Student: The target is the allosteric (dimerisation) domain of a bacterial 2-isopropylmalate synthase, LeuA. Its site combines helix, loop and strand residues, and the design facing it is a 64-residue minibinder.

Target sequence: MPERPVIVHVQESLEGGDVRVTVTLSWEDEEFSGQAVGGTGDSTLPRLVGEATLHAIEKVAHDAITLDLSAVATQELGDVRIALAQVDITNLSERFVGSAVIRDDDPSLATVRAVLDALNRRISLLDS

Starting binder: SEEEELEELIKEAYAAMMRVMAEFGRLSDAGLLSEEEDEAYREKFREKFRRWRELKKAREALQQ

Folding the sequences together gives this model.
């Protein structure tokens, strides 16, 4: 049973005053990329990362599921920082929360991991 | 028409697939599935997922 997609890379680039985020996942020896674009404010980057991740997952699912990122957050728990993601599967009216520890001052990677954590049980259905 | 008939089959296949996913989700989240039942649901979903994708591919071929 496959456990979860492998994160290939998270890319953030500046394009004409906007930030483009691309998340690439590997699933069953194929790569799937999702993108999101938005303004340059720091408060928007975690949301763009989460949205790009959801777009990649929708491609893994061949658009069988429609995903929405209803919330992202960072929390402190003692001396650890945690990325949190709240994800809806809108065509099933289901909501999940996922989390991942922020390591190496890399909140973007942790946000990708939090989104995958939220959807793990549903992604595992998508094997071929 | 052939296109209209195919669209209905796609809708039916999608609905069947989604019913399996929703039922599996409810039972799995509640801890109500044995390992054997879990695998049976997963295999049932894979069959529906494959069928639905094949029908979409057929639609794309008609549109070319």
């Amino acid at each position: 049973m496959p456990e979860r997609p492998v994160i290939v890379h998270v890319q953030e680039s500046l394009e004409g005053g906007d930030v483009r985020v691309t998340v690439t996942l590997s699933w069953e020896d194929e790569e799937f990329s999702g993108q999101a674009v938005g303004g340059t404010g720091d408060s928007t980057l975690p949301r763009l990362v989460g949205e790009a991740t959801l777009h990649a997952i929708e491609k893994v699912a061949h658009d069988a599921i429609t995903l929405d990122l209803s919330a992202v957050a960072t929390q402190e728990l003692g001396d650890v920082r945690i990325a949190l993601a709240q994800v809806d599967i809108t065509n099933l009216s289901e909501r999940f929360v996922g989390s991942a520890v922020i390591r190496d001052d890399d909140p973007s990677l942790a946000t990708v991991r939090a989104v995958l954590d939220a959807l793990n049980r549903r992604i595992s259905l998508l094997d071929s | 028409s052939e296109e209209e008939e195919l669209e209905e089959l796609i809708k039916e296949a999608y609905a069947a697939m989604m019913r399996v996913m929703a039922e599996f989700g409810r039972l799995s989240d509640a801890g109500l599935l044995s390992e054997e039942e879990d695998e049976a649901y997963r295999e049932k979903f894979r069959e529906k997922f494959r069928r639905w994708r094949e029908l979409k591919k057929a639609r794309e071929a008609l549109q070319q």

Tutor: Two binder helices meet that site. All structures and outcomes here are computed, and no experiment supports them.

Student: What happens with the binder changes p.Phe49Tyr and p.Arg53Gln? Phe49 rests against the target's Ala61, His62 and Leu126, and Arg53 against His62.

Tutor: The variant is much less likely to bind, by the model, so the start remains our baseline, the best design so far. No reliable pose emerges. Either change might disturb the fit around target His62.

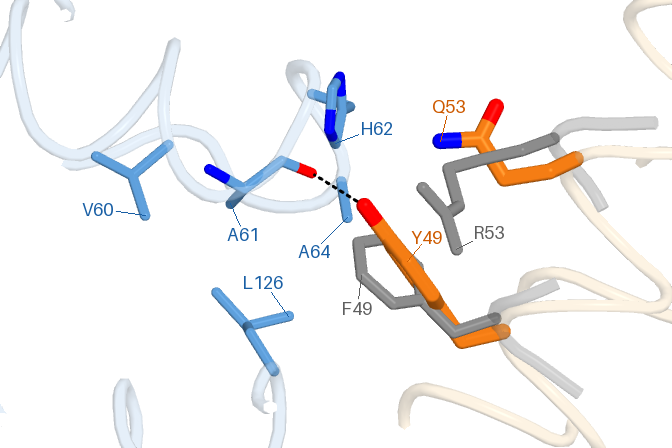
The changes p.Phe49Tyr and p.Arg53Gln near target Ala61, His62 and Leu126, with old side chains gray, new ones orange and target residues blue. These views use one predicted model apiece and draw its polar contacts as dashes; the discussion ignores those that don't recur across predictions.

Student: Next come p.Asp29Val and p.Phe45Met. Asp29 forms salt bridges with target Arg121 and Arg122, while Phe45 lies on target Leu125 and Leu126.

Tutor: This is expected to be a far weaker binder, and neither change stays. Its placement is uncertain. Valine cannot pair with arginine and methionine lacks a flat ring, so either loss could matter.

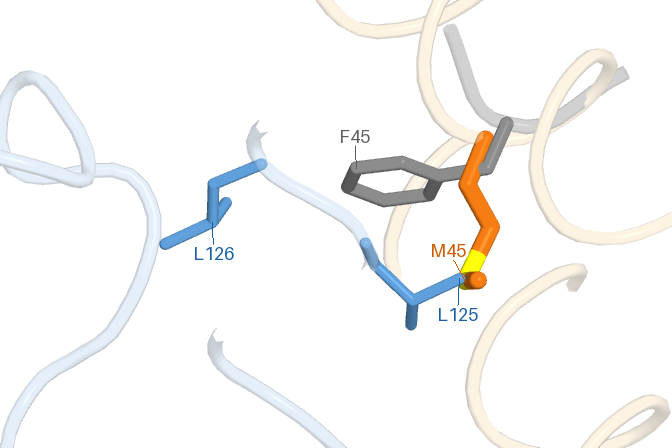
The change p.Phe45Met, overlaid on the earlier pose, beside target Leu125 and Leu126.

Student: And p.Tyr14Asn? Tyr14 leans on target Ala64 and hydrogen-bonds to its backbone and to target Asn91.

Tutor: By the model, this design is more likely to bind, and it becomes the baseline. Asn14 keeps both hydrogen bonds. Binder Met18 now reaches target Ile65 and Asn91, and binder Met21 reaches target Arg122. The shorter side chain may let the first helix settle closer.

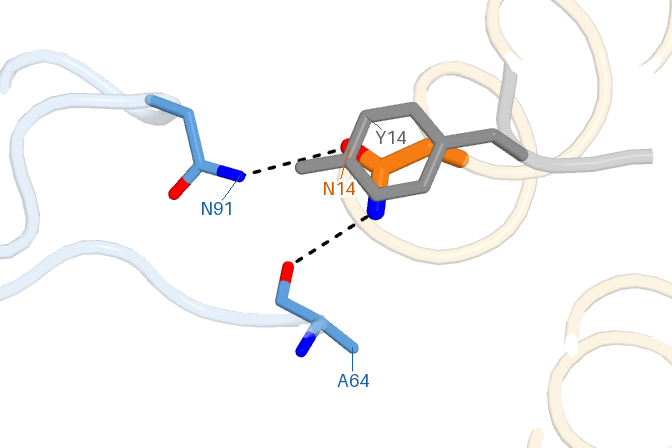
The change p.Tyr14Asn with target Ala64 and Asn91.

Student: What about p.Gly25Gln, where the glycine only grazes target Arg122?

Tutor: A much weaker binder is expected, so glycine stays. Gln25 touches and hydrogen-bonds to Arg122, but binder Met18, Ala22 and Phe24 lose contact with target Ile65, Leu92 and Arg121, respectively. The added bulk probably props the helix away.

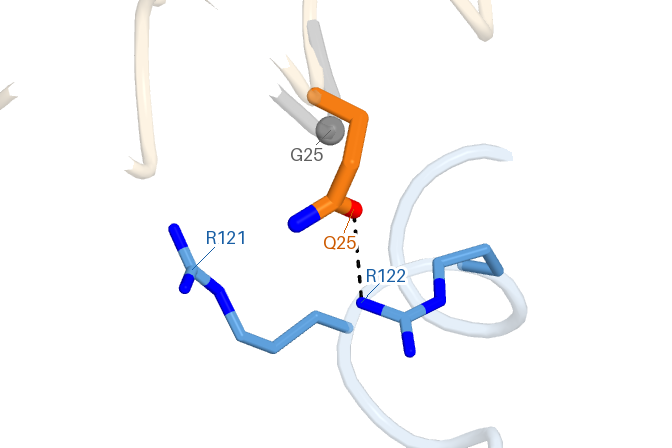
The change p.Gly25Gln beside target Arg121 and Arg122.

Student: The next step combines p.Met21Gln, p.Arg42Gln and p.Lys56Asn. Met21 sits among target Ile65, Leu92, Arg122 and Leu125. Arg42 hydrogen-bonds to target Ser124, and Lys56 to the backbone of target His62.

Tutor: Binding is far less likely, by the model, and the baseline holds. There is no trustworthy pose. A polar amide may suit the greasy surroundings of position 21 poorly, and the other two replacements may be too short for their partners.

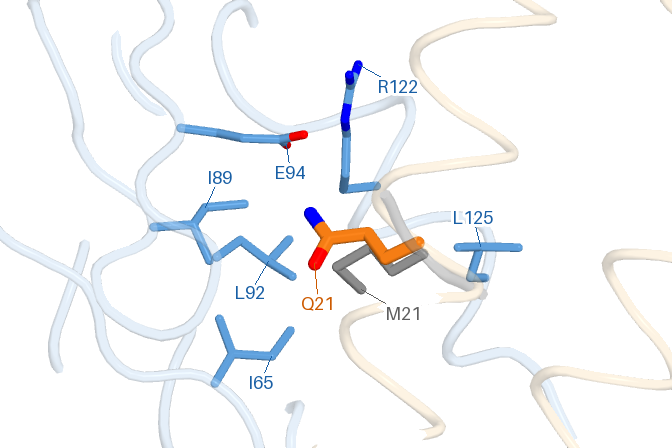
The change p.Met21Gln, overlaid on the earlier pose, among target Ile65, Leu92, Arg122 and Leu125.

Student: How about p.Asn14Asp, p.Phe24Tyr and p.Asp29Asn? On the target, Asn14 bonds to Ala64 and Asn91, Phe24 touches Arg121 and Leu125, and Asp29 pairs with Arg121 and Arg122.

Tutor: Together they are expected to give a much weaker binder, and all are dropped. The model cannot place it reliably. Losing the charge facing the arginines is a plausible cause, but so is the new charge or the added hydroxyl.

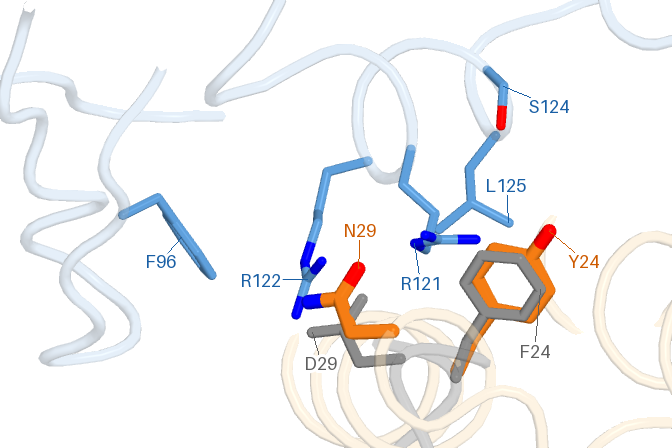
The changes p.Phe24Tyr and p.Asp29Asn, overlaid on the earlier pose, near target Arg121, Arg122 and Leu125.

Student: Then p.Met18Phe with p.Asp29Glu? Met18 contacts target Ile65, Asn91 and Leu92, and Asp29 holds the same arginine pair.

Tutor: The model rates this much less likely to bind, so the baseline stands. No clear arrangement is predicted. Glutamate keeps the charge, which suggests trouble with shape, from either its extra length or the rigid ring at 18.

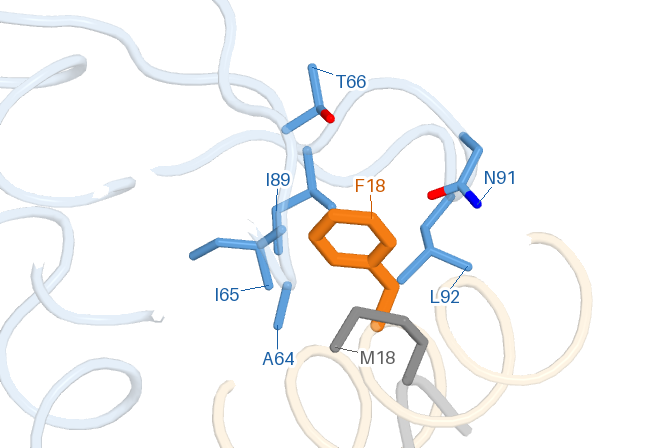
The change p.Met18Phe near target Ile65, Asn91 and Leu92.

Student: What do p.Ser28Asn and p.Arg42Met do? Ser28 hydrogen-bonds to target Arg121, and Arg42 to both the side chain and backbone of target Ser124.

Tutor: They are expected to make a far weaker binder and are set aside. The new contacts are uncertain. Methionine cannot donate arginine's hydrogen bonds, though asparagine might also fit badly in serine's space.

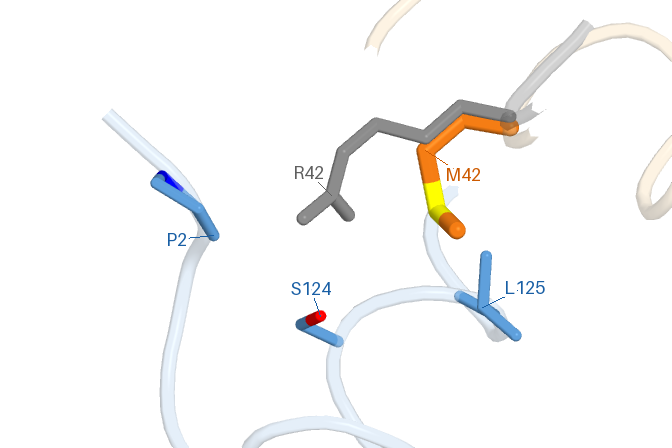
The change p.Arg42Met, overlaid on the earlier pose, beside target Ser124 and Leu125.

Student: Now take p.Gly25Gln, p.Phe49Ser and p.Trp52Asn. Gly25 lies near target Arg122. Phe49 covers target Ala61, His62, Ala64 and Leu126, and Trp52 covers His62, Asp63 and Ala64.

Tutor: This variant is far less likely to bind, by the model, and nothing carries forward. It has no dependable pose. Gln25 is already unfavorable alone, and replacing two rings with small polar groups probably removes useful packing too.

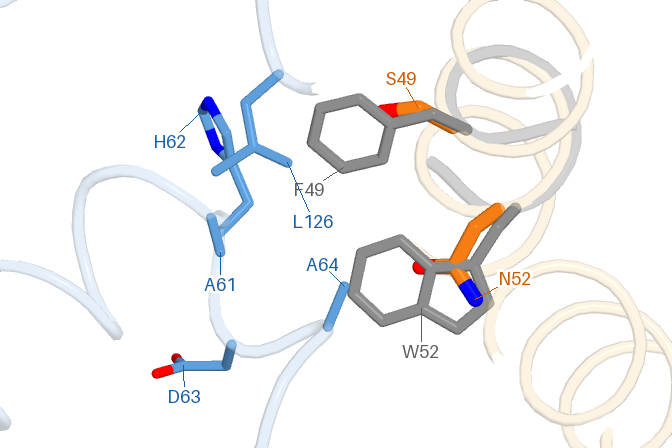
The changes p.Phe49Ser and p.Trp52Asn, overlaid on the earlier pose, near target His62, Ala64 and Leu126.

Student: And p.Ala22Gly with p.Phe24Trp? Ala22 touches target Leu92, while Phe24 meets target Arg121 and Leu125.

Tutor: The result is expected to be a stronger binder, and both changes enter the baseline. Trp24 keeps those partners and adds target Arg122, while Gly22 only skims target Leu92 and Glu94. The larger ring may cover the arginines' hydrocarbon stems better, but this step cannot separate the two changes.

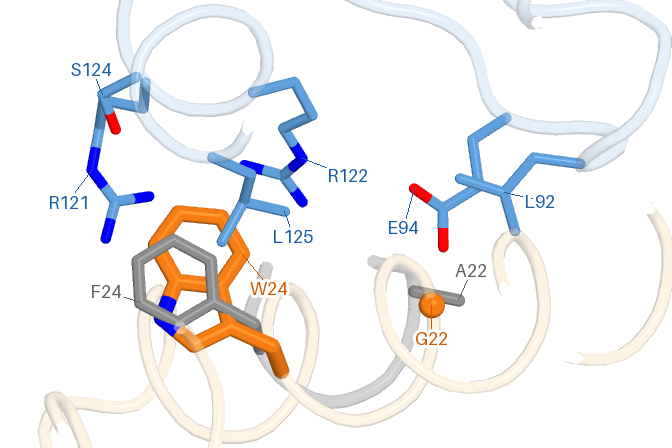
The changes p.Phe24Trp and p.Ala22Gly with target Leu92, Arg121, Arg122 and Leu125.

Student: What follows from p.Arg46Glu? Arg46 hydrogen-bonds to the backbone of target Asp127.

Tutor: By the model, binding becomes much less likely, so Arg46 stays. No convincing pose remains. Glutamate cannot donate that bond, and its negative charge probably repels the aspartate.

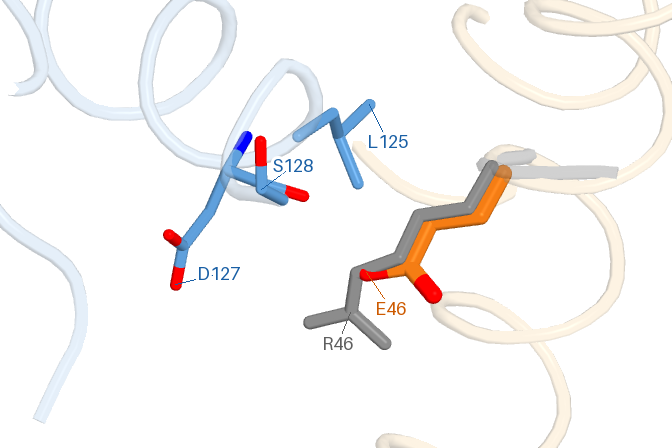
The change p.Arg46Glu, overlaid on the earlier pose, near target Asp127 and Ser128.

Student: Next are p.Arg26His, p.Phe49Tyr and p.Trp52Phe. Arg26 forms a salt bridge with target Glu94. Both rings lie around target His62 and Ala64, with Phe49 also on Leu126.

Tutor: This combination is more likely to bind, by the model, and is the new baseline. His26 hydrogen-bonds to Glu94. Tyr49 hydrogen-bonds to His62 and touches Ala64 and Leu126, while Phe52 rests on Ala64. Binder Arg53 gains a hydrogen bond to His62, and binder Lys56 a salt bridge with target Asp63. This polar network may explain the gain. Tyr49 also appears in the first step, so the trouble there may come from Gln53 or the different background.

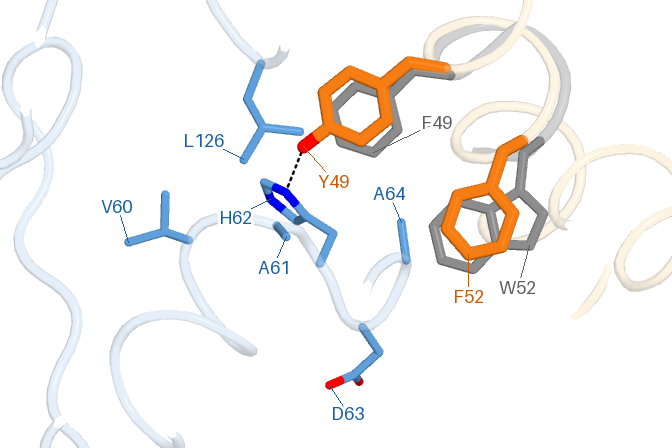
The changes p.Phe49Tyr and p.Trp52Phe beside target His62, Asp63, Ala64 and Leu126.

Student: What about p.Trp24Phe and p.His26Arg? Trp24 spans target Arg121, Arg122 and Leu125, and His26 bonds to target Glu94.

Tutor: A weaker binder is expected, so the baseline is unchanged. Arg26 regains its salt bridge, but Phe24 touches only Leu125, and binder Arg42 loses contact with that leucine. This fits a benefit from tryptophan's breadth, without isolating it.

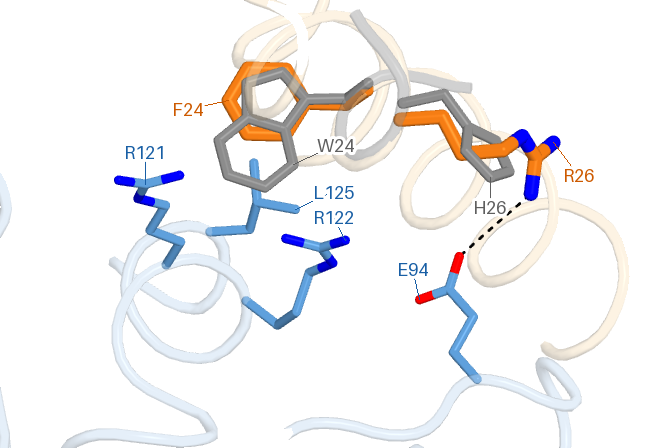
The changes p.Trp24Phe and p.His26Arg with target Glu94, Arg121, Arg122 and Leu125.

Student: And p.Met21Thr, p.Gly22Val and p.Tyr49Trp? On the target, Met21 contacts Ile65, Leu92, Arg122 and Leu125, Gly22 brushes Leu92, and Tyr49 meets His62, Ala64 and Leu126.

Tutor: The model makes this one far less likely to bind, and none is kept. Its position is unresolved. Threonine and valine both favor helices poorly, threonine may leave a gap, and tryptophan may crowd the target loop.

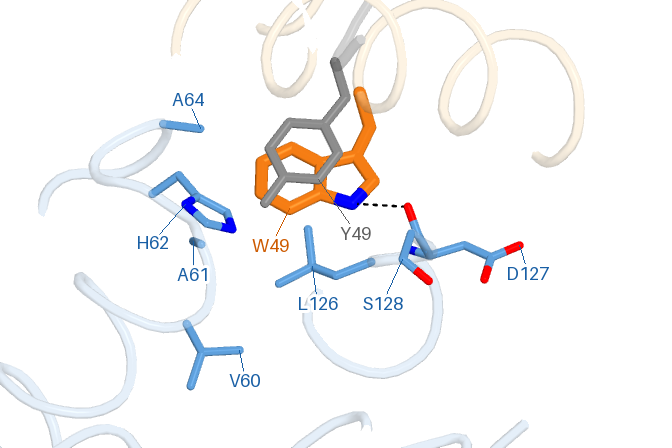
The change p.Tyr49Trp near target His62, Ala64 and Leu126.

Student: How does p.Phe45Trp fare? Phe45 lies across target Leu125 and Leu126.

Tutor: It is expected to be a weaker binder, so Phe45 remains. Trp45 still touches Leu125 and adds a hydrogen bond to its backbone, but loses Leu126. Covering both leucines seems worth more than that bond.

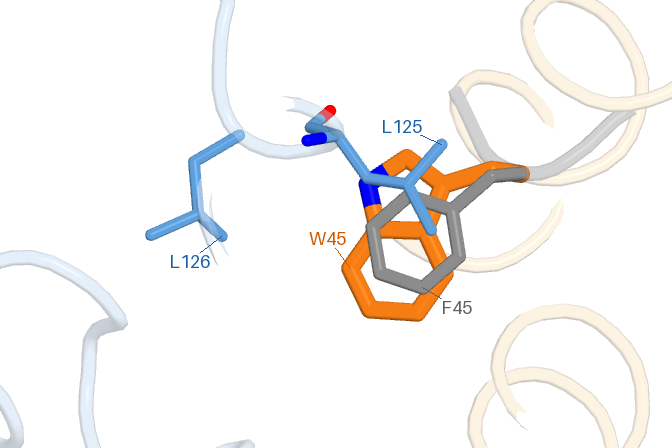
The change p.Phe45Trp beside target Leu125 and Leu126.

Student: What of p.Asp29Pro, at the aspartate that pairs with target Arg121 and Arg122?

Tutor: It is less likely to bind, by the model, and Asp29 stays. Pro29 hardly reaches Arg121, and binder His26 loses its bond to target Glu94, although binder Arg46 gains a salt bridge with target Asp127. The missing charge probably matters, and proline may also distort the helix.

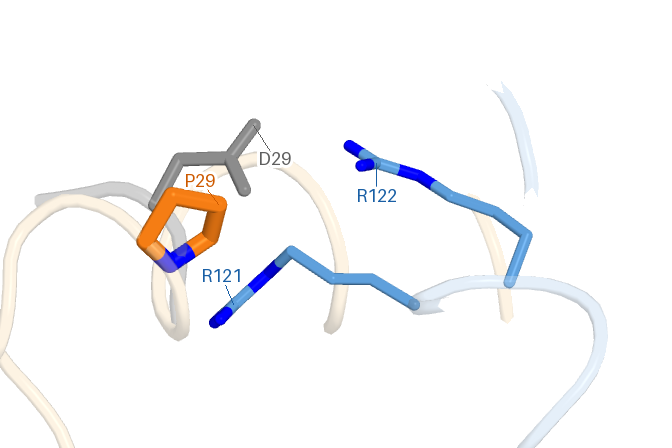
The change p.Asp29Pro with target Arg121 and Arg122.

Student: And p.Met18Phe with p.Arg42Tyr? Met18 touches target Asn91 and Leu92, while Arg42 bonds to target Ser124 and leans on Leu125.

Tutor: This is expected to be a much weaker binder, and the baseline holds. With no reliable pose, contacts cannot explain it. Either ring may fit poorly where a flexible chain sits.

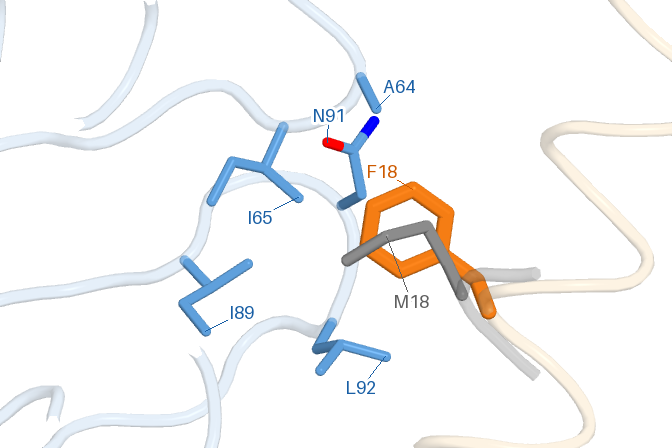
The change p.Met18Phe among target Ile65, Ile89, Asn91 and Leu92.

Student: Which design is best overall?

Tutor: The one carrying p.Tyr14Asn, p.Ala22Gly, p.Phe24Trp, p.Arg26His, p.Phe49Tyr and p.Trp52Phe. By the model, it is far more likely to bind than the start, and its interface is predicted with confidence.

Final binder: SEEEELEELIKEANAAMMRVMGEWGHLSDAGLLSEEEDEAYREKFREKYRRFRELKKAREALQQ

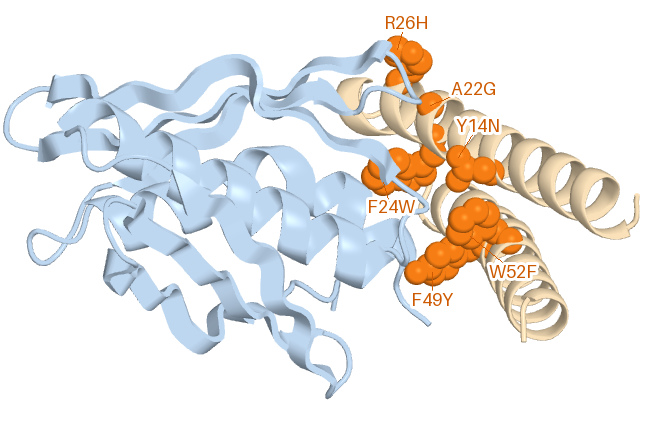
The whole final complex, with the target pale blue, the binder pale orange and side chains that differ from the start as orange spheres.

Student: So what does this target want from a binder?

Tutor: On the first helix, the predictions favor a compact hydrogen-bonding Asn14 for target Ala64 and Asn91, and flexible, nonpolar Met18 and Met21 around target Leu92. The target's Arg121 and Arg122 suit a broad Trp24, a small polar Ser28 and an acidic Asp29, with Gly25 leaving room.

On the second helix, they favor Arg42 and Arg46 as donors to target Ser124 and Asp127, and Phe45 across target Leu125 and Leu126. Aromatic Tyr49 and Phe52, with basic Arg53 and Lys56, engage the target loop from His62 to Ala64.

Single changes argue against glutamine at binder position 25, proline at 29, tryptophan at 45 and glutamate at 46. Replacing Met18, Met21 or Arg42 also looks risky, though that evidence comes only from combined changes. The predictions favor keeping the existing packing over trading it for an extra hydrogen bond.